A proline sits just ahead of an exposed strand edge in the target, a clan AA aspartic protease from Archaea. Hydrophobic side chains surround it, and a loop with acidic residues lies nearby. The binder is an 89-residue miniprotein. Every structure and binding effect described here is predicted by computation, not measured.

Target sequence: MNDMNYDYERIFDKFHPVIRGTLMGPIKYQELTMMVDTGFEGYVLIPSRLYEKLGFRKYEHSALEFPIIETVNGMIMKMRSAPAKLCIGKLHIDIDVWTMPECNEILLGLKVLDELKVKLNGPEKVLEILNSKTKR

Starting binder: DDDETDDGNTRTRRYRFRVRWRTEDGERTYDVVMTVVDDRETGIATIYIDMVDEDGNRWVAQAAIPASEATMGRVFLVFFRFFMRVMRR

Predicted complex (target, then binder):
């Protein structure tokens, strides 16, 4: 039947749909509440402090796939990513976790949503996962 | 002064930055001016992006998000999504 229901969470000044899951880092696993963001085309984005805490820094891609942003004031805004595993209920997928400076949010993007059947019940403020694919 | 102004109703933030994008064909650079205009009456932040590469090619775009969500991190995330979209083709 359906697997899980998640009450929306207040983020900023409004309720927003979220999904909870486990991000499996190289050193440590972390349960996350992830804001569903259809405008984010990747898998999962996390704050840099969490990215470091879970041990991703040493395994991050040396990837040339992401641009480096240098501001006039000398700040470096660099998107970093590392391989990880994400578990949502019975769904287990290999992902890339992303981070960048000044981001304090935990986002779940389209590449994860592509693996899910999701129902948004706006009046009840509930996100329901109806049928998820099992993947390793 | 040239980074932020605020007249009570409209707050304008301006970010000037350079993007370095390394691909298999080498490294390219882009100069960007991103202007974020928060309108307190509507509660909307409009993000204007003006990007020029080293050959003079230019991209102009805009997006809108709730002003309450328009933190620096979120604004740069909006730029990042724009950049990756246009560079994929």
């Amino acid at each position: 039947m359906n697997d899980m229901n998640y009450d929306y969470e207040r983020i900023f000044d409004k309720f927003h749909p979220v999904i909870r899951g486990t991000l499996m880092g190289p050193i440590k696993y972390q349960e996350l509440t992830m804001m569903v963001d259809t405008g984010f085309e990747g898998y999962v984005l996390i704050p840099s402090r969490l990215y470091e805490k879970l041990g991703f820094r040493k395994y991050e891609h040396s990837a040339l796939e992401f641009p480096i942003i240098e501001t006039v004031n000398g700040m470096i805004m660099k998107m970093r990513s590392a391989p990880a595993k994400l578990c949502i209920g019975k769904l287990h997928i290999d992902i890339d976790v992303w981070t960048m400076p000044e981001c304090n949010e935990i986002l779940l993007g389209l590449k994860v949503l592509d693996e899910l059947k999701v129902k948004l019940n706006g009046p009840e403020k509930v996100l329901e996962i109806l049928n998820s694919k099992t993947k390793r | 002064d040239d980074d932020e102004t605020d007249d009570g109703n409209t707050r304008t933030r301006r970010y000037r930055f350079r993007v370095r994008w390394r691909t298999e064909d080498g490294e390219r650079t882009y100069d960007v001016v991103m202007t974020v205009v928060d309108d307190r009456e509507t509660g909307i932040a409009t993000i204007y992006i003006d990007m020029v590469d080293e050959d003079g090619n230019r991209w102009v775009a805009q997006a809108a998000i709730p002003a309450s969500e328009a933190t620096m991190g979120r604004v740069f995330l909006v730029f990042f999504r724009f950049f990756m979209r246009v560079m994929r083709r």

The binder's second strand pairs with that edge, its R16, R18 and R20 making backbone hydrogen bonds to target V72, E70 and I68. Its helix lays F76, F79, F80 and F83 over the surface around target P67 and I69. Each variant is built on the current lead, initially this design, and compared with it. All changes are in the binder.

The first variant combines V75→I, at a position with no lasting target contact, and M84→L, where methionine rests on target P67. Predicted affinity is about the same, and the starting design stays. I75 also finds no partner, while L84 only grazes target W98, so the methionine's contact appears dispensable here.

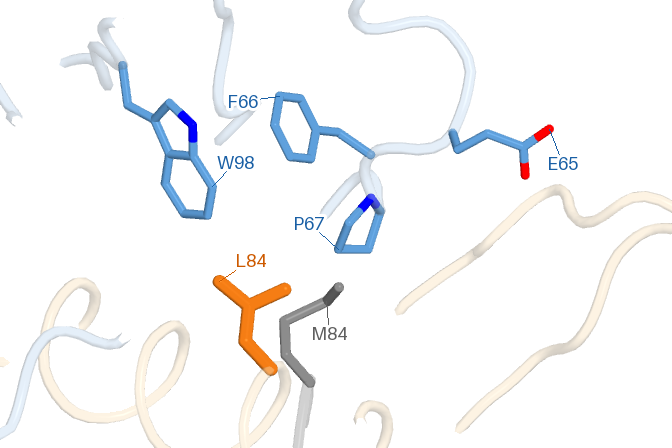
M84→L beside target F66, P67 and W98, with the old side chain gray, the new one orange and target residues blue. In every panel, a dashed line is a polar contact in that particular model; the text follows the consensus of the predictions, so the two can differ.

F76→Y and F80→L alter rings that lie against target I69 and M77, and against target F66, P67, M79 and W98, respectively. The modelled interface holds level, and neither change is kept. Y76 retains its partners and L80 meets target P67 and I69. Contacts with target T71, V72 and M75 lapse elsewhere at no evident net cost.

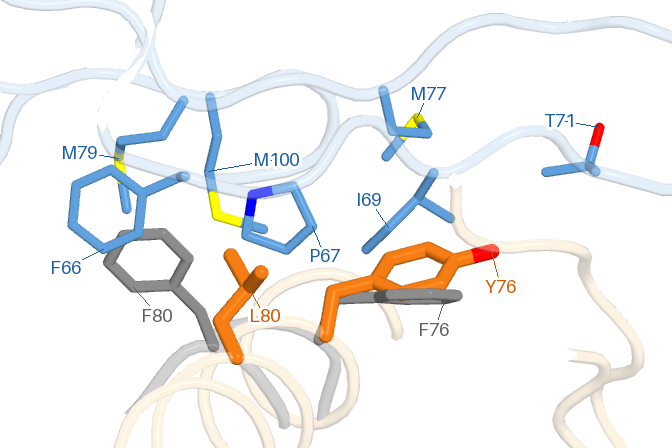
F76→Y and F80→L among target F66, P67, I69, M77 and M79.

On the strand, F17→Y modifies a ring covering target I69 and T71, and R18→K replaces a residue paired with target E70. The pair is computed to be neutral and is set aside. These interactions all survive, plausibly because tyrosine preserves the ring and the pairing runs through the backbone.

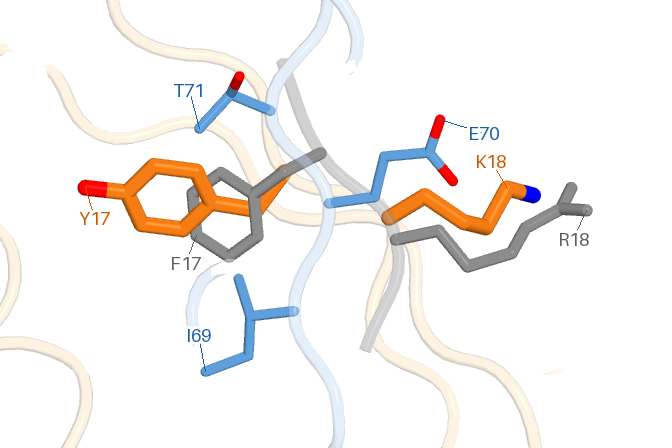
F17→Y and R18→K with target I69, E70 and T71.

E69→Q neutralizes a loop residue that touches target F12 and forms a salt bridge with target K14. With it comes R81→Q, where a helix arginine hydrogen-bonds to the backbone of target G39. Predicted affinity increases greatly, and this variant becomes the current lead. Q81 bonds to the backbone of both target G39 and E41 and fits against target F40 and E41, while Q69 only brushes the target. An amide can both donate and accept hydrogen bonds, which probably suits this target loop, though either change could contribute.

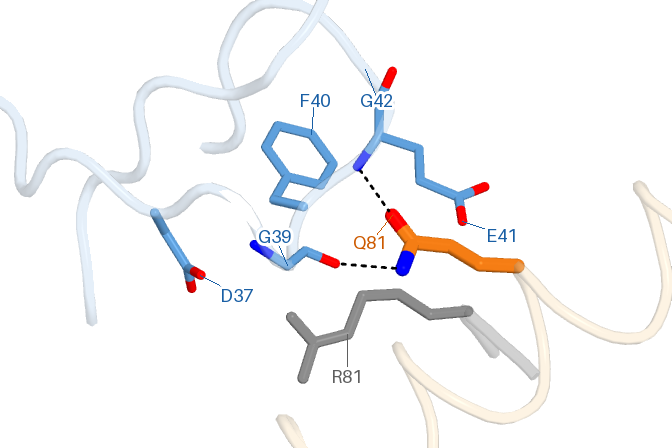
R81→Q at target G39, F40 and E41.

The next variant joins R20→H, at a residue backbone-paired with target I68, to F80→L, whose ring now spans target P67, I69, M77, K78, M79 and M100. The modelled interface improves, and both changes are carried forward. H20 keeps the pairing and adds a hydrogen bond to target E70, and L80 settles on target P67 and M79. The added bond may explain the gain, but the histidine is not tested alone.

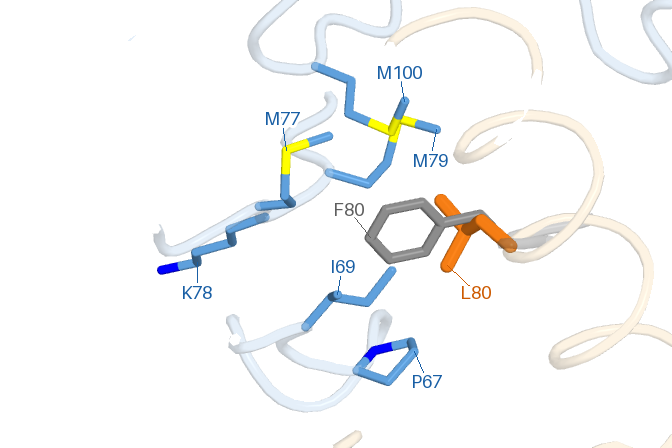
F80→L among target P67, I69, M77, M79 and M100.

L80→S shortens the side chain lying on target P67 and M79, and R88→E reverses a charge that has no steady partner. Predicted affinity hardly moves, so the current lead stands. Serine makes only glancing contacts. New ones from binder R74 to target C103 and binder M84 to target F66 may compensate.

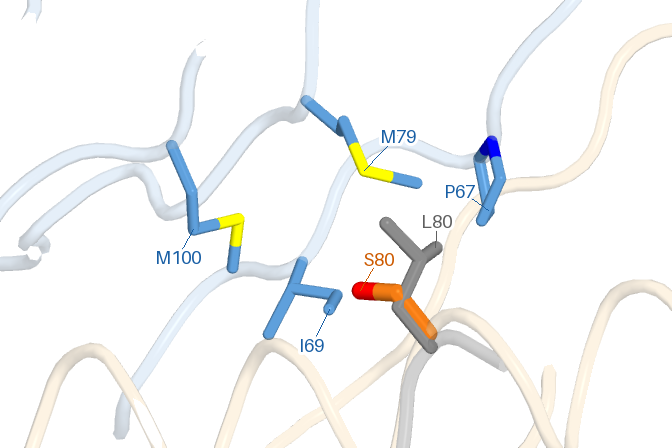
L80→S near target P67, I69, M79 and M100.

R16→K affects a residue now only skimming target T71 and V72, while R74→M removes an arginine that forms salt bridges with target D37 and E105 and leans on target L107. The computed effect is neutral, and the changes are not adopted. K16 stays marginal and M74 lies against target E105 and L107, suggesting that nonpolar contact can stand in for those salt bridges.

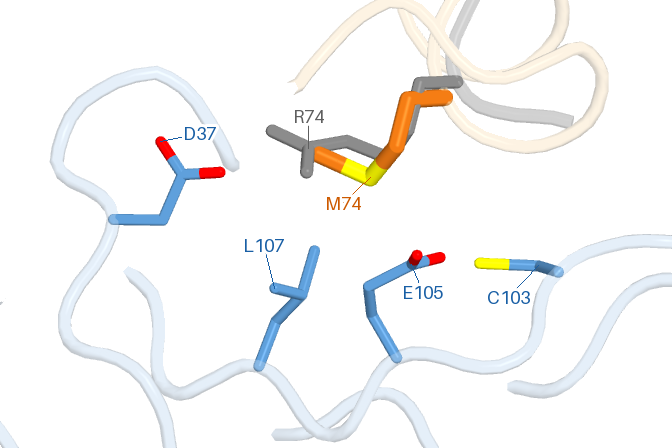
R74→M with target D37, E105 and L107.

F17→H replaces the ring over target I69 and T71, and Q81→Y replaces the amide bonded to target G39 and E41. This combination is computed to be unfavorable and is dropped. H17 reaches only target I69. Y81 touches target F40, E41 and W98 without the backbone hydrogen bonds, for which bulk may be a poor substitute.

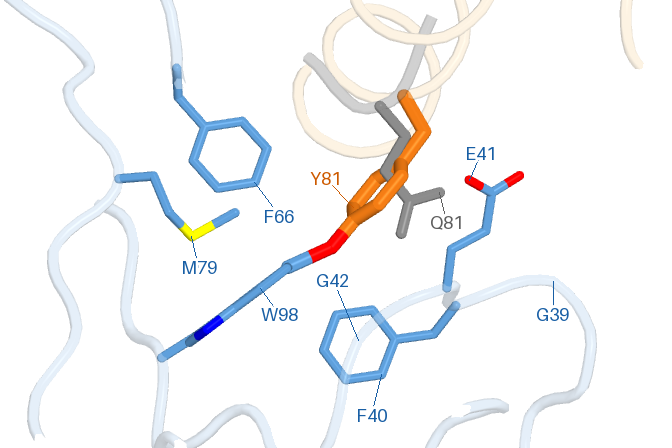
Q81→Y beside target G39, F40, E41 and W98.

R22→Y, where arginine rests on target L64, is tried with R74→M, again removing the salt bridges to target D37 and E105. Predicted affinity increases, and both changes enter the current lead. Y22 covers target I68 as well as L64, and M74 meets target E105 and L107. Since the earlier variant with M74 is neutral, the tyrosine's wider hydrophobic contact is the likelier cause, although that is an inference.

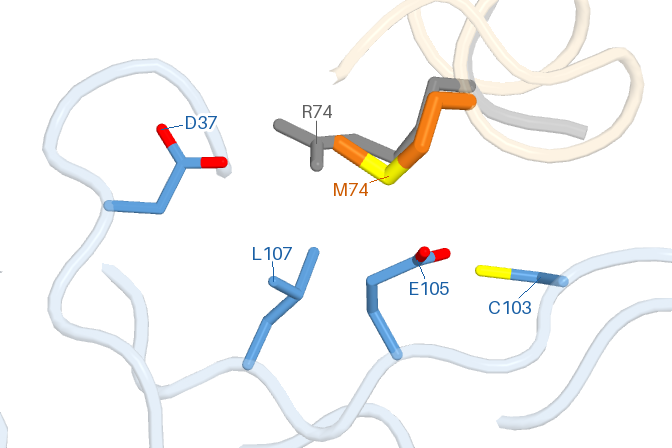
R74→M near target D37, C103, E105 and L107.

Binder T71→G removes a loop side chain that grazes target E105, and Q81→N shortens the amide bonded to target G39 and E41. The modelled interface deteriorates sharply, and the variant is discarded. N81 holds target G39 and F40 but loses E41, and binder R16 loses its backbone bond to target V72. Shorter reach, a more flexible loop or both could be responsible.

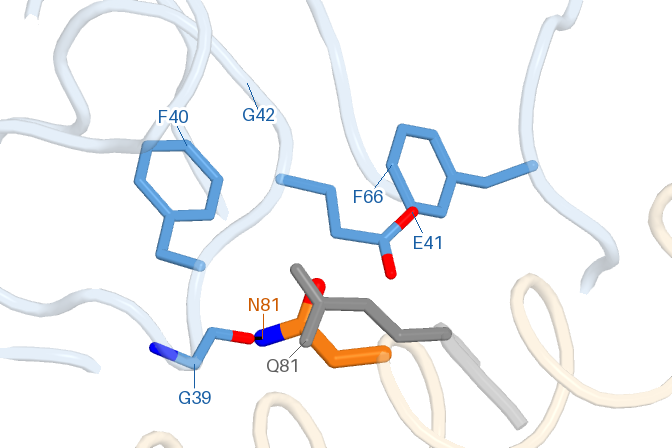
Q81→N at target G39, F40 and E41.

D1→M changes the binder's unengaged first residue, and L77→V trims a leucine seated on target F40 and L45. With predicted affinity essentially unchanged, the current lead remains. M1 brushes target N73, and V77 meets target F40, M79 and M100, apparently trading one hydrophobic contact for others.

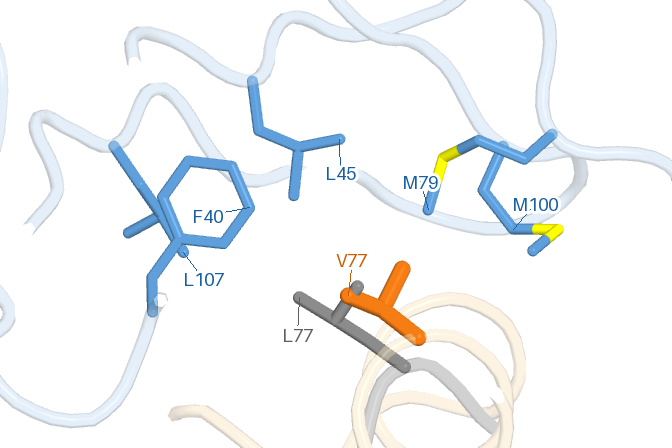
L77→V among target F40, L45, M79 and M100.

F79→V takes away a ring lying on target I69, while R85→M removes a salt bridge to target E41. Together they are computed to be strongly unfavorable, and neither is retained. V79 scarcely reaches the isoleucine, M85 has no stable partner, and contacts with target T71 and M75 disappear. Lost hydrophobic cover and lost charge pairing are both plausible causes.

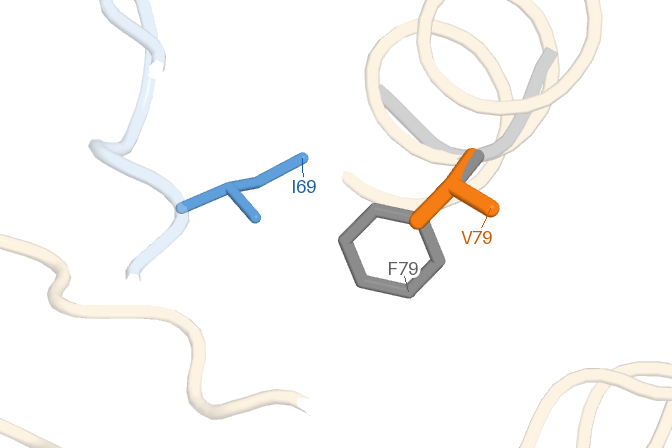
F79→V opposite target I69.

H20→R and Q81→R restore the original arginines in place of residues hydrogen-bonded to target E70 and to target G39 and E41, respectively. Predicted affinity decreases steeply, so the current lead is kept. R20 forms a salt bridge with target E70, but R81 engages only target G39, and binder L77 loses target F40. Positive charge seems not to replace a close fit to this acidic region.

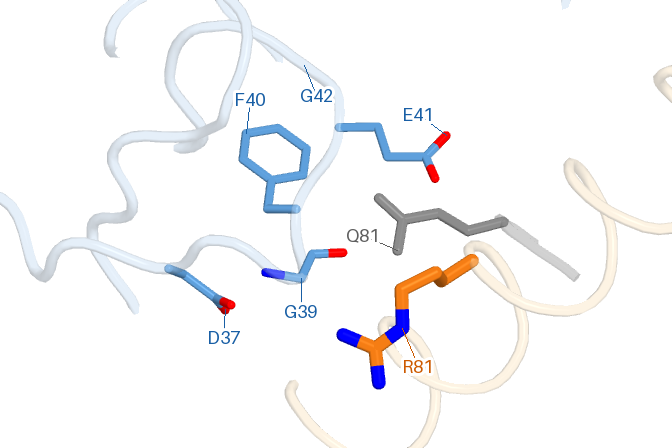
Q81→R beside target D37, G39, F40 and E41.

R18→Q alters a residue backbone-paired with target E70, and R88→W one in faint contact with target E65. The modelled interface deteriorates greatly, and the pair is rejected. Both positions keep those contacts, though binder R16 loses its bond to target V72. The contacts do not readily explain so large an effect.

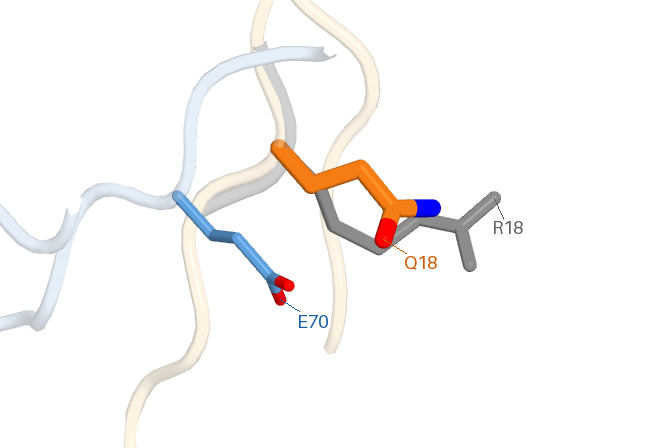
R18→Q opposite target E70.

Y22→R removes the ring over target L64 and I68, and L77→M replaces the leucine on target F40 and L45. Predicted affinity decreases, leaving the current lead in place. R22 touches only target L64, M77 exchanges target L45 for M79, and binder Q69 leaves target F12. This fits a useful role for the tyrosine without isolating it.

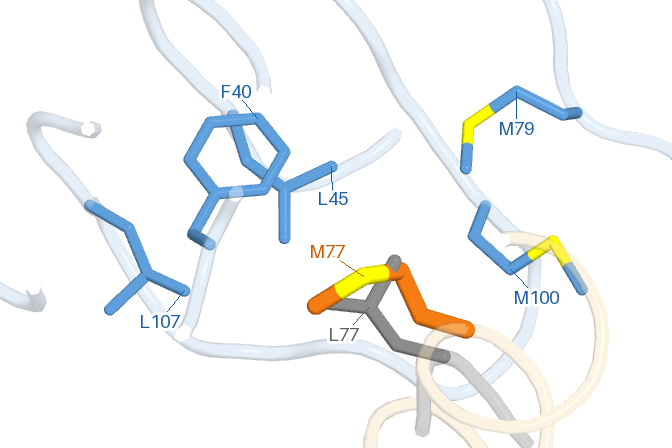
L77→M among target F40, L45 and M79.

R18→H, at the backbone partner of target E70, accompanies binder T71→K, where threonine lightly touches target E105. The modelled interface is about as good as before, and neither change is taken up. H18 maintains the pairing and K71 grazes target F12. The bond from binder R16 to target V72 lapses here too, so its loss need not be costly.

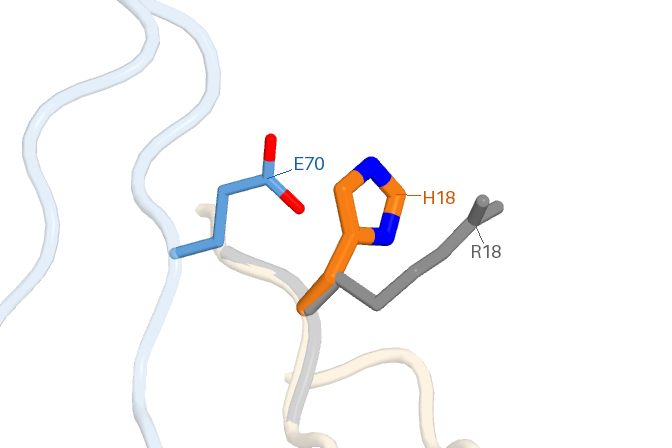
R18→H opposite target E70.

L80→K and M84→E put charges where the helix now rests on target P67 and I69 and on target F66, respectively. The result is computed to be highly unfavorable and is not carried forward. K80 shifts to target F66 and M79, E84 barely reaches that phenylalanine, and binder V19, W21 and Y22 all lose contacts. The hydrophobic patch probably accommodates charged groups poorly.

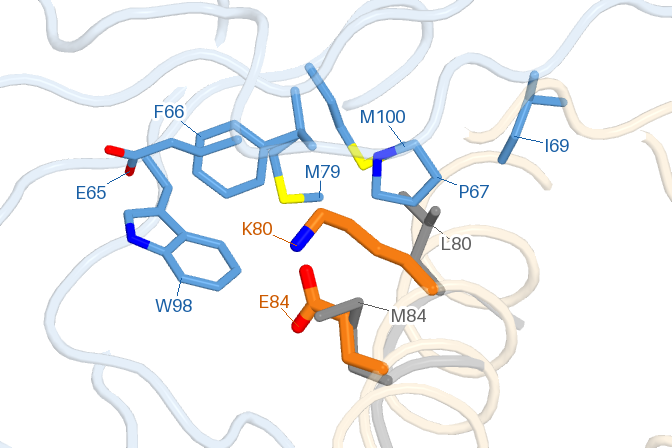
L80→K and M84→E near target F66, P67, I69 and M79.

M72→D replaces a methionine lying against target M75, and Q81→I replaces the amide bonded to target G39 and E41. Predicted affinity decreases markedly, and both changes are dropped. D72 has no lasting contact, I81 touches target F40 and E41 without hydrogen bonds, and the binder's strand loses target T71 and V72. Each new side chain seems to lack the chemistry its site calls for.

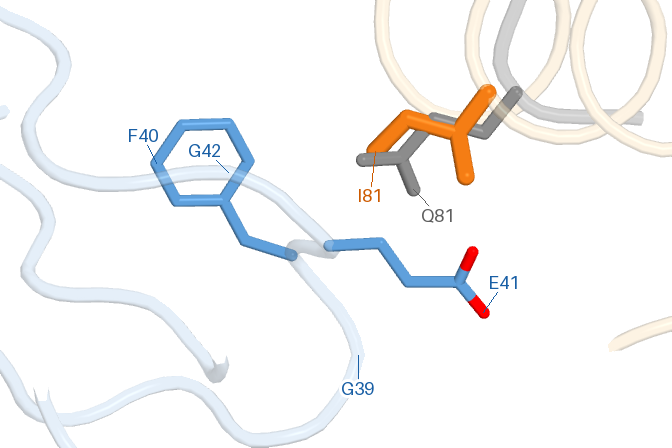
Q81→I at target G39, F40 and E41.

The best design overall carries R20→H, R22→Y, E69→Q, R74→M, F80→L and R81→Q. Its predicted affinity is far above that of the start, and its interface is modelled with confidence.

Final binder: DDDETDDGNTRTRRYRFRVHWYTEDGERTYDVVMTVVDDRETGIATIYIDMVDEDGNRWVAQAAIPASQATMGMVFLVFLQFFMRVMRR

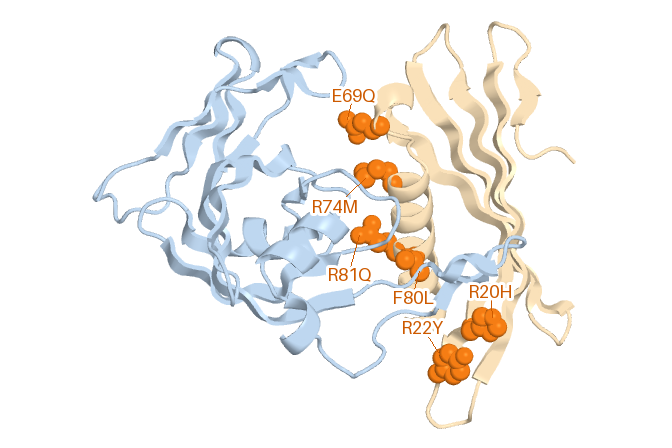
The final complex, with the target pale blue, the binder pale orange and side chains that differ from the start as orange spheres.

The predictions favor a binder that pairs a strand with target I68 to V72 and covers the adjacent hydrophobic surface with a helix. Because the changes come in pairs, preferences at single positions remain inferences. On the binder's strand, they point to phenylalanine or tyrosine at 17, histidine at 20 to bond with target E70, and tyrosine at 22 over target L64 and I68. Binder W21 and F83, never varied, both lie on target P67.

On the helix, the favored set has hydrophobic side chains at 72, 74, 76, 77, 79, 80 and 84, with arginine at 85 facing target E41. The most consistent preference is for glutamine at 81, which reaches the backbone of target G39 and E41: every variant replacing it has lower predicted affinity. The predictions also argue against charges at 72, 80 and 84, against shrinking F79 while removing R85, and against combining R18→Q with R88→W.